# Fitting a nanobody to a bacterial DUF4248 protein

Let's begin with a histidine. It sits on a loop of our target, a bacterial DUF4248 domain-containing protein, and our nanobody gathers both framework and CDR side chains around it.

The target sequence: MPDEDFKIRSYGFQELAQLYLPHIQPRSASIRLRAWIDRSPELSQKLENLGLLKGCRILTPEMVREIVKVVGKP

The starting nanobody: EVQLVESGGGLVQPGGSLRLSCAASGRTSSIHSTGWFRQAPGKGRELVASILNRNGLIYYPDSVEGRFTISRDNAKRMVYLQMNSLRAEDTAVYYCAALFLRSSGDFEKYWGQGTQVTVSS

Backbone model:
Amino acid sequence: MPDEDFKIRSYGFQELAQLYLPHIQPRSASIRLRAWIDRSPELSQKLENLGLLKGCRILTPEMVREIVKVVGKP
Amino acid sequence: EVQLVESGGGLVQPGGSLRLSCAASGRTSSIHSTGWFRQAPGKGRELVASILNRNGLIYYPDSVEGRFTISRDNAKRMVYLQMNSLRAEDTAVYYCAALFLRSSGDFEKYWGQGTQVTVSS
Repeated sequence: MPDEDFKIRSYGFQELAQLYLPHIQPRSASIRLRAWIDRSPELSQKLENLGLLKGCRILTPEMVREIVKVVGKP
Repeated sequence: EVQLVESGGGLVQPGGSLRLSCAASGRTSSIHSTGWFRQAPGKGRELVASILNRNGLIYYPDSVEGRFTISRDNAKRMVYLQMNSLRAEDTAVYYCAALFLRSSGDFEKYWGQGTQVTVSS
């Protein structure tokens, strides 16, 4: 029985991006995830309020939860 | 332990369309992501479309965006690639690939045998 659910926890930014875009290079996946965040003004603002700064490589569980609400679980 | 079989390739004129199919059998419910790749003679394999199993997230590189469309029918265990406005540079063997996410965090990839697409005037 497959029951590996996506867990809300801390992730590396690139680590999460690779779950969404596993067929492309890890750096390219990170660029795409950041672009998706930037295209959503509400998500961008929520992440900024939670402490996400430019260049941050680590996403807190709260940040991950907000991303998943918008993009969906990977 | 999944088997993938591509079909739908053929010869088409520039500007034409083809629809490729990828039939999957075996552990298809565990697939994390399915992608279409192509390989022209003397070149490496290049991703042209992908779809994430859980949420349906789709990706295209710039070279095919607006011309190619990936879709799926989970009931039939099929993934499709609709290719429109075909150009000579789209000539390649097209492969579908399935990725499984291992508990280690690594991906395991399975390939189909490929289907030839030739765009020629």

That histidine is target His23. Numbering runs sequentially along each chain, without an antibody scheme. All structures and effects here are computed, not measured, and rest on how a prediction model rates the interface. We compare each variant with the parent sequence, meaning the best nanobody so far.

## Ser33→Met + Tyr59→Trp + Leu99→Thr + Phe107→Trp

CDR1's Ser33 hydrogen-bonds to target His23 and touches Pro22, and CDR3's Leu99 contacts both. CDR2's Tyr59 lies against target Leu21, Ile24 and Arg32, and CDR3's Phe107 against Leu19 and Pro22.

This variant is predicted to bind more weakly. The tryptophans keep the old partners, but target His23 loses its hydrogen bond and its packing with binder Leu47 and Ser50. A disturbed histidine pocket may be responsible, though we cannot single out one change.

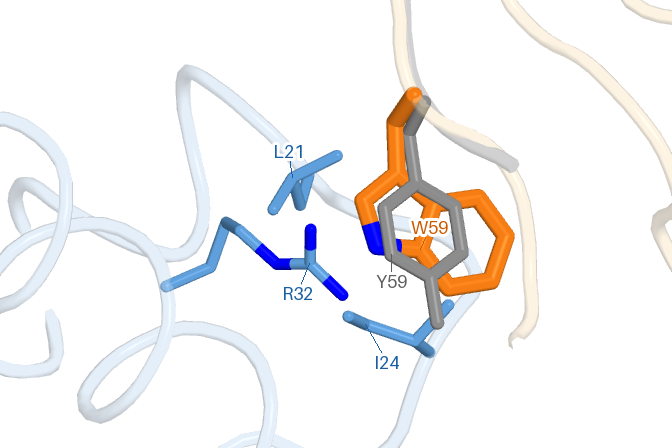
Tyr59→Trp beside target Leu21, Ile24 and Arg32, with the old side chain gray, the new one orange and target residues blue. The close-ups each come from a single predicted structure, whose polar contacts are dashed; the discussion ignores those that don't recur across predictions.

## Arg54→Leu

Arg54, in CDR2, rests on target Lys73 and Pro74 and hydrogen-bonds to the Pro74 backbone. Leucine is predicted to impair binding. Only the packing with Pro74 survives, suggesting that the target's C-terminal end prefers a long hydrogen-bond donor.

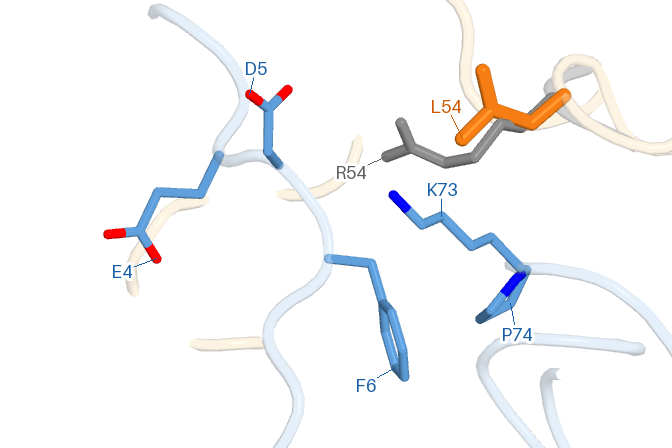
Arg54→Leu with target Asp5, Lys73 and Pro74.

## Ser30→Phe + His32→Tyr + Leu52→Tyr + Tyr59→Glu

In CDR1, Ser30 has no stable partner, while His32 hydrogen-bonds to the target's Leu19 backbone. In CDR2, Leu52 meets target Tyr20 and Pro74, and Tyr59 covers Leu21, Ile24 and Arg32.

The combination is predicted to bind far more weakly, and the model cannot place it reliably. Crowding at position 52 or losing the ring at 59 might contribute.

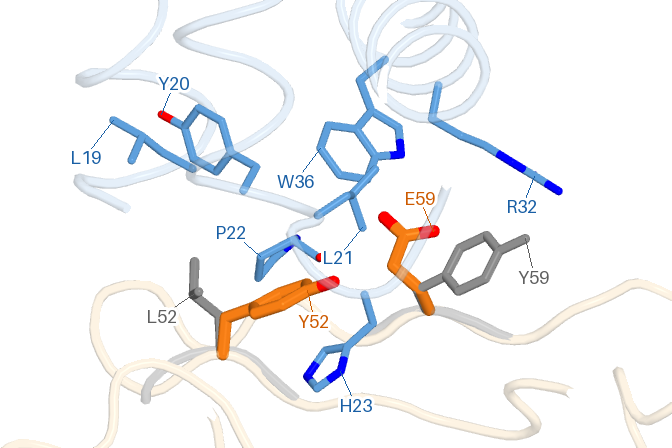
Leu52→Tyr + Tyr59→Glu, laid onto the parent's pose, near target Tyr20, Leu21 and Arg32.

## Asn55→Asp

CDR2's Asn55 hydrogen-bonds to the backbone of target Val71, Gly72 and Lys73. With aspartate, the nanobody is predicted to bind more weakly. Of those partners only Lys73 remains. Aspartate has asparagine's shape but lacks its donor group, and a negative charge probably sits poorly beside backbone carbonyls.

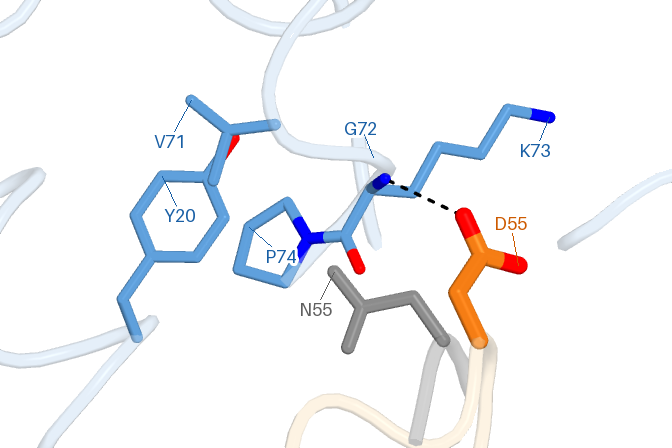
Asn55→Asp beside target Val71, Gly72 and Lys73.

## Ser30→Leu

Back in CDR1, Ser30 makes no lasting contact. Leucine leaves predicted binding about the same. It only grazes target Glu4, so it presumably buries too little surface to matter, and we keep serine.

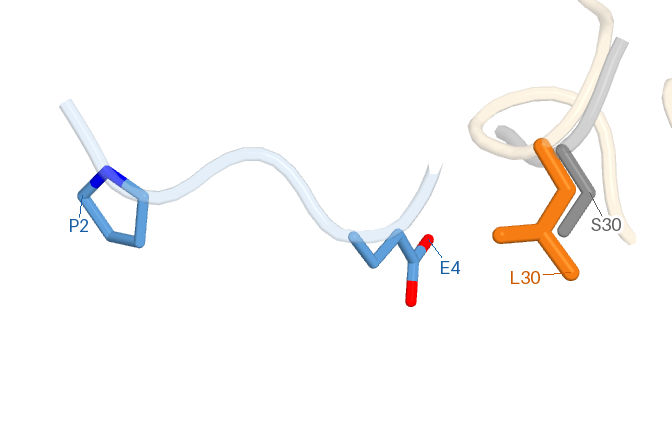
Ser30→Leu near target Pro2 and Glu4.

## Ser33→Ile

Recall that Ser33 touches target Pro22 and hydrogen-bonds to His23. Isoleucine is predicted to impair binding severely. We have no trustworthy arrangement to inspect, but a branched, nonpolar side chain cannot replace the hydroxyl's bond and probably crowds the histidine.

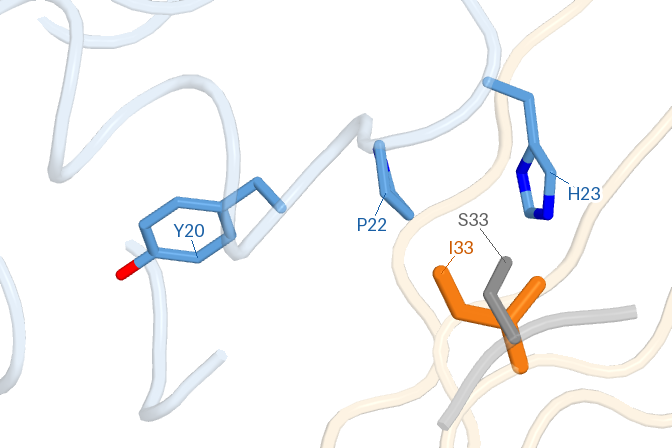
Ser33→Ile with target Tyr20, Pro22 and His23.

## Asn55→Lys

We return to Asn55 and its bonds to the target backbone from Val71 to Lys73. The lysine variant is predicted to bind much more weakly. Those bonds vanish, leaving a faint contact with target Lys73, itself positive. Since aspartate also falls short, this spot may disfavor charge of either sign.

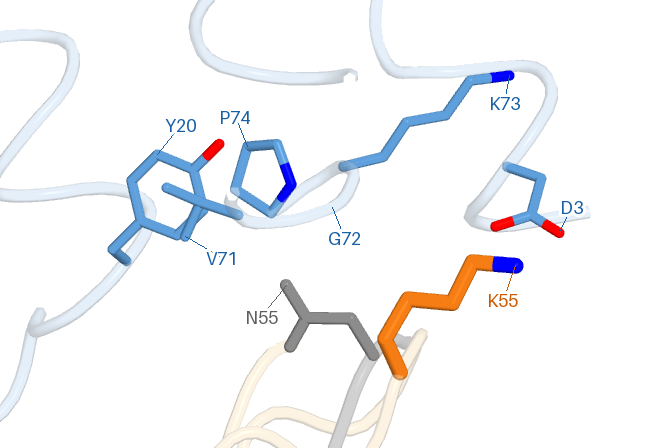
Asn55→Lys near target Val71, Gly72 and Lys73.

## His32→Trp

His32 meets the target through a hydrogen bond to the Leu19 backbone. Tryptophan is predicted to improve binding.

Notice that the bond survives, since indole also carries an NH, while the larger ring settles against target Phe6, Leu19 and Pro74. That added hydrophobic burial is the likely reason. The target's acidic N-terminal stretch joins in too: binder Ser30 hydrogen-bonds to its Asp3, binder Arg54 forms a salt bridge with its Asp5, and binder Leu101 touches its Glu4. Trp32 enters the parent sequence.

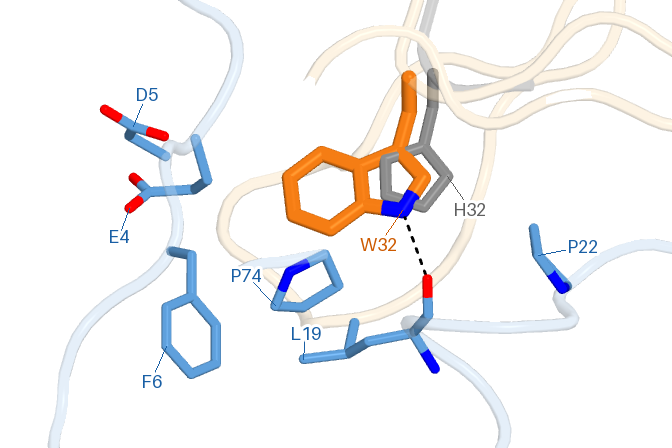
His32→Trp among target Phe6, Leu19 and Pro74.

## Lys109→Ser

Lys109, in CDR3, just brushes target His23. Predicted binding is essentially unchanged with serine, which finds no regular partner. Binder Arg27 gains a bond to the target's Met1 backbone, without evident benefit. Position 109 appears peripheral, and lysine stays.

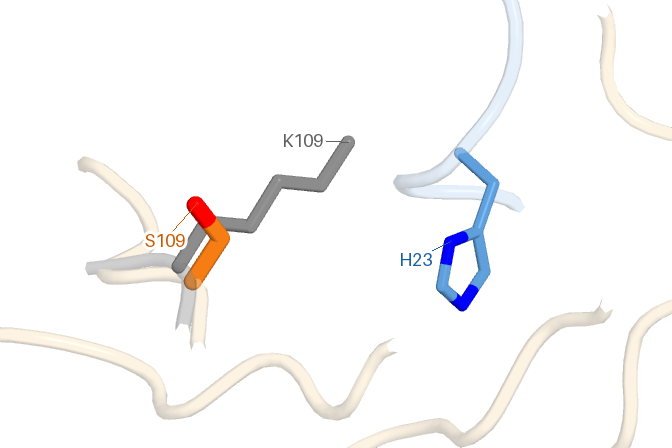
Lys109→Ser near target His23.

## Ser30→Arg

In the present parent sequence, Ser30 touches and hydrogen-bonds to target Asp3. Arginine is predicted to bind about equally well. It bonds to the Asp3 backbone and forms no salt bridge, so we seem to trade one polar contact for another. The change is not kept.

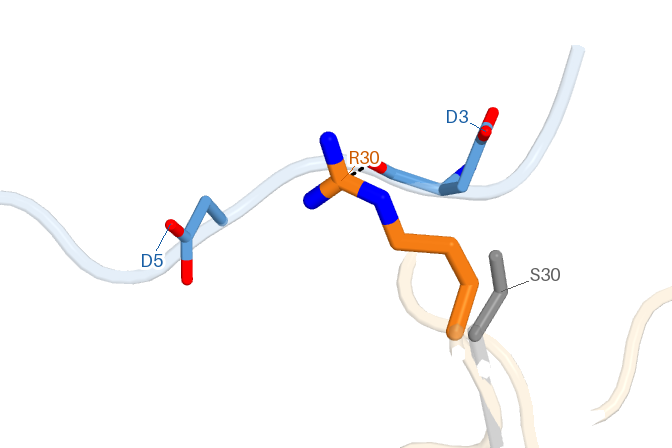
Ser30→Arg beside target Asp3 and Asp5.

## Ser30→Pro + Arg54→Lys + Tyr59→Glu + Leu101→Tyr

Ser30 bonds to target Asp3, and Arg54 spans target Asp5, Lys73 and Pro74. Tyr59 covers target Leu21, Ile24 and Arg32. CDR3's Leu101 touches target Glu4 and Leu19, pairing backbones with Glu4.

Together these changes are predicted to impair binding greatly. Pro30 loses Asp3, Lys54 holds only Asp5, and Tyr101 keeps the packing without the backbone bond. Glu59 gains a salt bridge to Arg32 but gives up Ile24. Apparently a new charge pair cannot repay the combined losses.

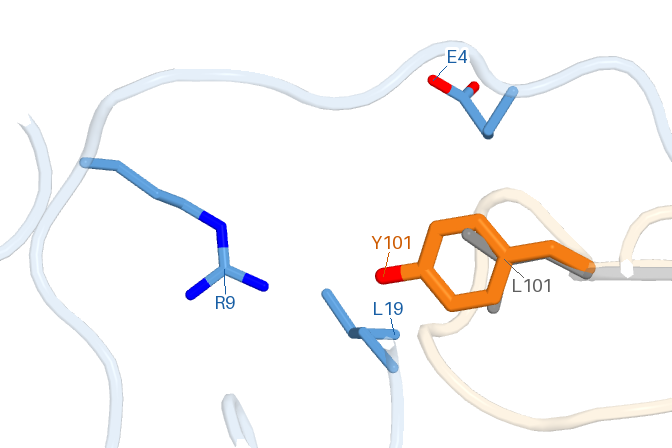
Leu101→Tyr with target Glu4, Arg9 and Leu19.

## Arg102→Pro

CDR3's Arg102 makes only glancing contact with target Glu4. The proline variant is predicted to bind more weakly. Its own contact is similar, but binder Leu101 loses its packing against target Glu4 and Leu19, and binder Ser30 its bond to Asp3. Proline restricts the backbone, so it may reshape the loop.

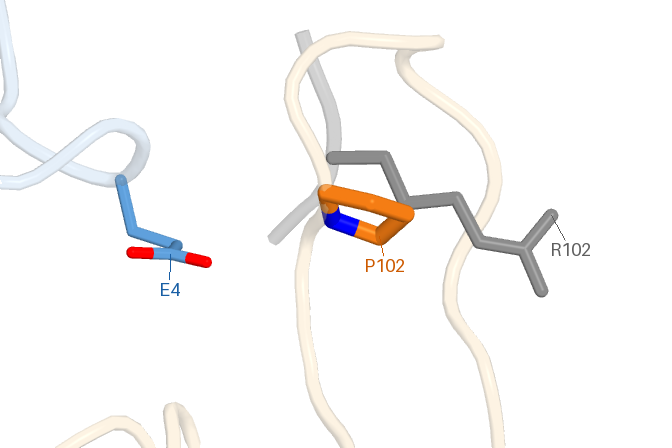
Arg102→Pro near target Glu4.

## Ser50→Leu + Tyr59→Thr + Leu101→Phe + Arg102→Trp

CDR2's Ser50 sits against target His23, and Tyr59 against Leu21, Ile24 and Arg32. Leu101 engages target Glu4 and Leu19, while Arg102 skims Glu4.

Predicted binding is far weaker, with no dependable docking arrangement. Leucine may overfill the histidine's pocket, but we cannot separate that from the other changes.

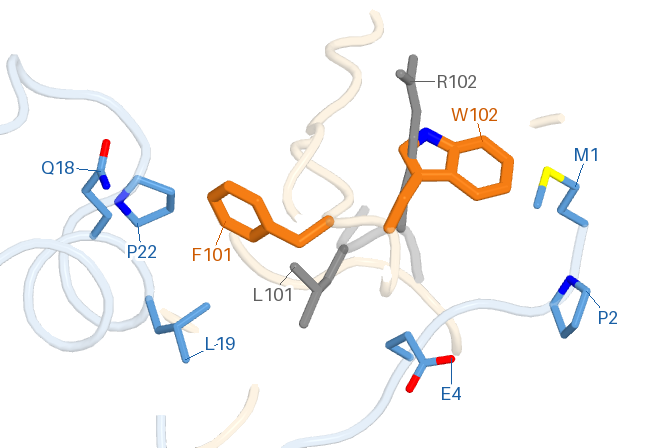
Leu101→Phe + Arg102→Trp, superimposed on the parent's pose, with target Pro2, Glu4 and Leu19.

## Ser33→Thr + Leu52→Thr + Tyr59→Lys + Leu99→Phe

Ser33 and Leu99 both contact target Pro22 and His23. Leu52 leans on target Tyr20 and Pro74, and Tyr59 on the patch that includes Arg32.

This set is predicted to impair binding heavily, and its placement is uncertain. Extra bulk around His23, or a lysine facing the positive Arg32, could be responsible, but we have no contacts to confirm either.

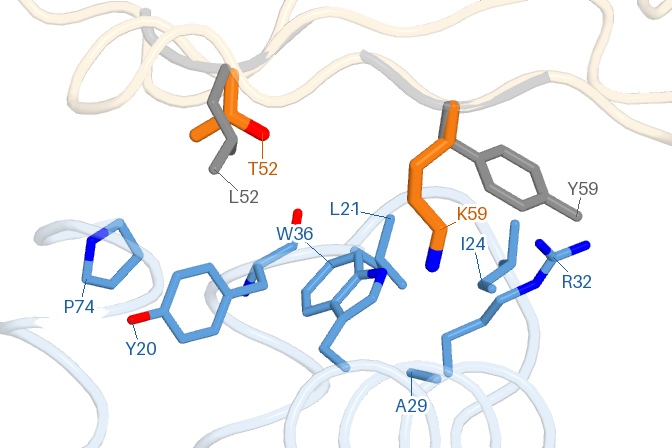
Tyr59→Lys + Leu52→Thr, laid onto the parent's pose, near target Tyr20, Leu21, Arg32 and Pro74.

## Ser30→Pro + Arg54→Ile + Asn55→Tyr + Leu101→Val

Ser30 and Leu101 hydrogen-bond to target Asp3 and Glu4, respectively. Arg54 links target Asp5 with Pro74, and Asn55 bonds to the backbone of target Val71 and Lys73.

The variant is predicted to bind far more weakly, and no convincing complex emerges. Removing Arg54 plausibly contributes, given what leucine does there.

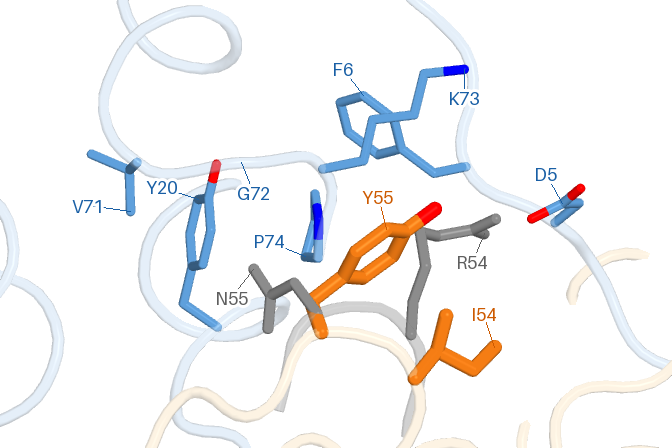
Asn55→Tyr + Arg54→Ile, overlaid on the parent's pose, with target Asp5, Val71, Lys73 and Pro74.

## Leu101→Tyr

Leu101 lies against target Glu4 and Leu19 and shares a backbone hydrogen bond with Glu4. With tyrosine, the nanobody is predicted to bind more tightly.

Those contacts persist, and the neighbors gain more. Binder Arg102 touches target Met1 and forms a salt bridge with Asp3, while binder Ser103 pairs backbones with target Pro2. The ring may steady CDR3 along the target's N-terminus. We have seen this change in a losing combination, so a group's result need not apply to each member. Tyr101 joins the parent sequence.

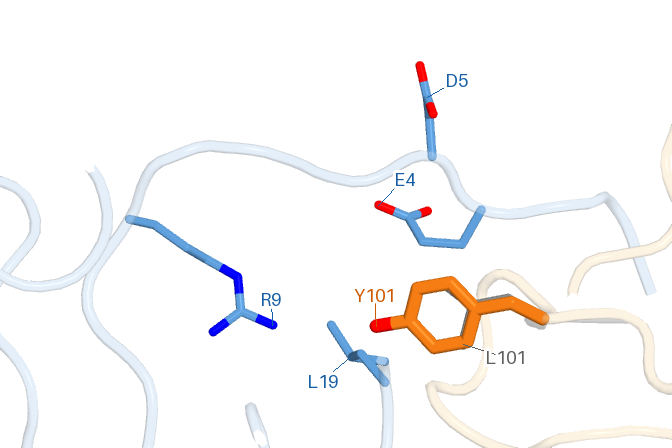
Leu101→Tyr beside target Glu4, Asp5, Arg9 and Leu19.

## Asn55→Ile + Ile58→Lys + Leu99→Ala + Ser104→Gly

In CDR2, Asn55 bonds to the backbone of target Val71 and Lys73, and Ile58 has no consistent partner. In CDR3, Leu99 contacts target Pro22 and His23, and Ser104 touches target Met1.

These changes are predicted to improve binding, and all are carried forward. Ile55 rests on target Gly72, Ala99 scarcely reaches His23, and neither Lys58 nor Gly104 holds a contact. Binder Ser33 adds a bond from its backbone to His23, although binder Trp32 loses its packing with Leu19 and Ser103 its bond to Pro2.

The contacts do not clearly explain the gain. Perhaps alanine lets the histidine settle while uncharged isoleucine is tolerated at 55, but no change is isolated.

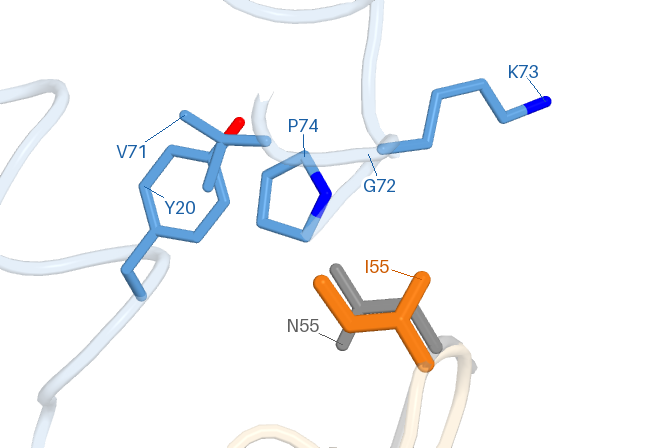
Asn55→Ile with target Val71, Gly72 and Lys73.

## Arg27→Ile + Trp32→Lys + Ala99→Val + Arg102→Thr

CDR1's Arg27 and CDR3's Arg102 both form salt bridges with target Asp3, and Arg102 also touches Met1. Trp32 engages target Phe6, Pro74 and the Leu19 backbone, while Ala99 grazes His23.

The result is predicted to bind much more weakly, with no reliable placement. Stripping away both the aromatic ring and the charges facing Asp3 is a plausible cause.

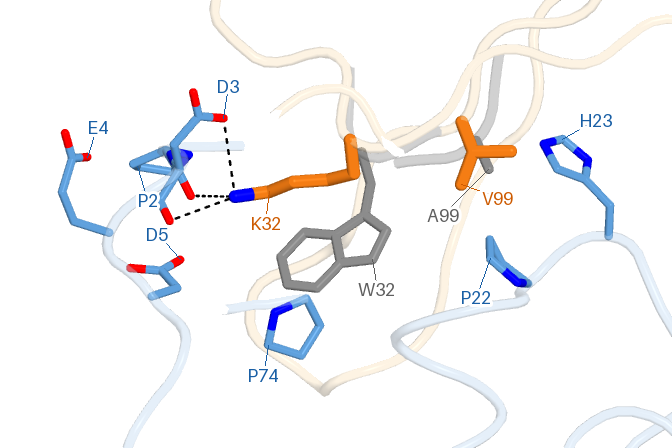
Trp32→Lys + Ala99→Val with target Asp3, Pro22, His23 and Pro74.

## What this target wants from a binder

Our best design overall is: EVQLVESGGGLVQPGGSLRLSCAASGRTSSIWSTGWFRQAPGKGRELVASILNRIGLKYYPDSVEGRFTISRDNAKRMVYLQMNSLRAEDTAVYYCAAAFYRSGGDFEKYWGQGTQVTVSS

It carries His32→Trp + Asn55→Ile + Ile58→Lys + Leu99→Ala + Leu101→Tyr + Ser104→Gly. It is predicted to bind far more tightly than the starting nanobody, and its interface is modelled with confidence.

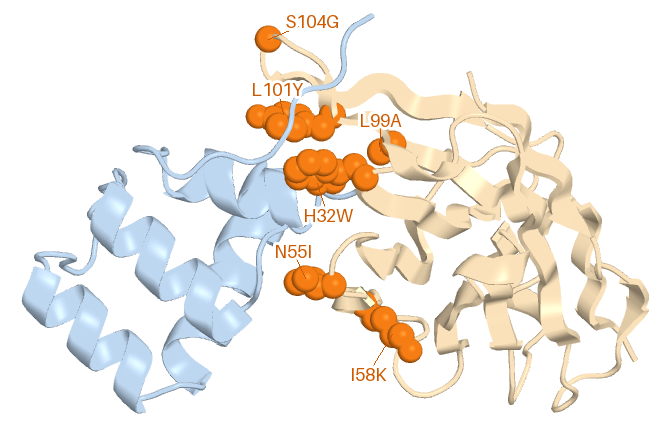
The final complex, with the target pale blue, the binder pale orange and side chains that differ from the start as orange spheres.

So what do the predictions favor? Around target His23, they favor small side chains, Ser33, Ser50 and Ala99, backed by framework Phe37 and Leu47. Of these, only Ser33 is tested alone.

On the neighboring hydrophobic surface, they favor aromatics, with Trp32 and Tyr101 each helping as a single change. Binder Leu52, Leu57, Tyr59 and Phe107 complete that packing. Every replacement of Tyr59 fares worse, though always alongside other changes.

At the target's chain ends, they favor arginines and backbone pairing. Binder Arg54 spans target Asp5 and Pro74, binder Arg27 and Arg102 face target Asp3, and in the final model CDR3 pairs with the backbone of target Pro2 and Glu4.

They argue against bulk at binder position 33, leucine at 54, charge at 55 and proline at 102, while the single changes tried at 30 and 109 make little predicted difference.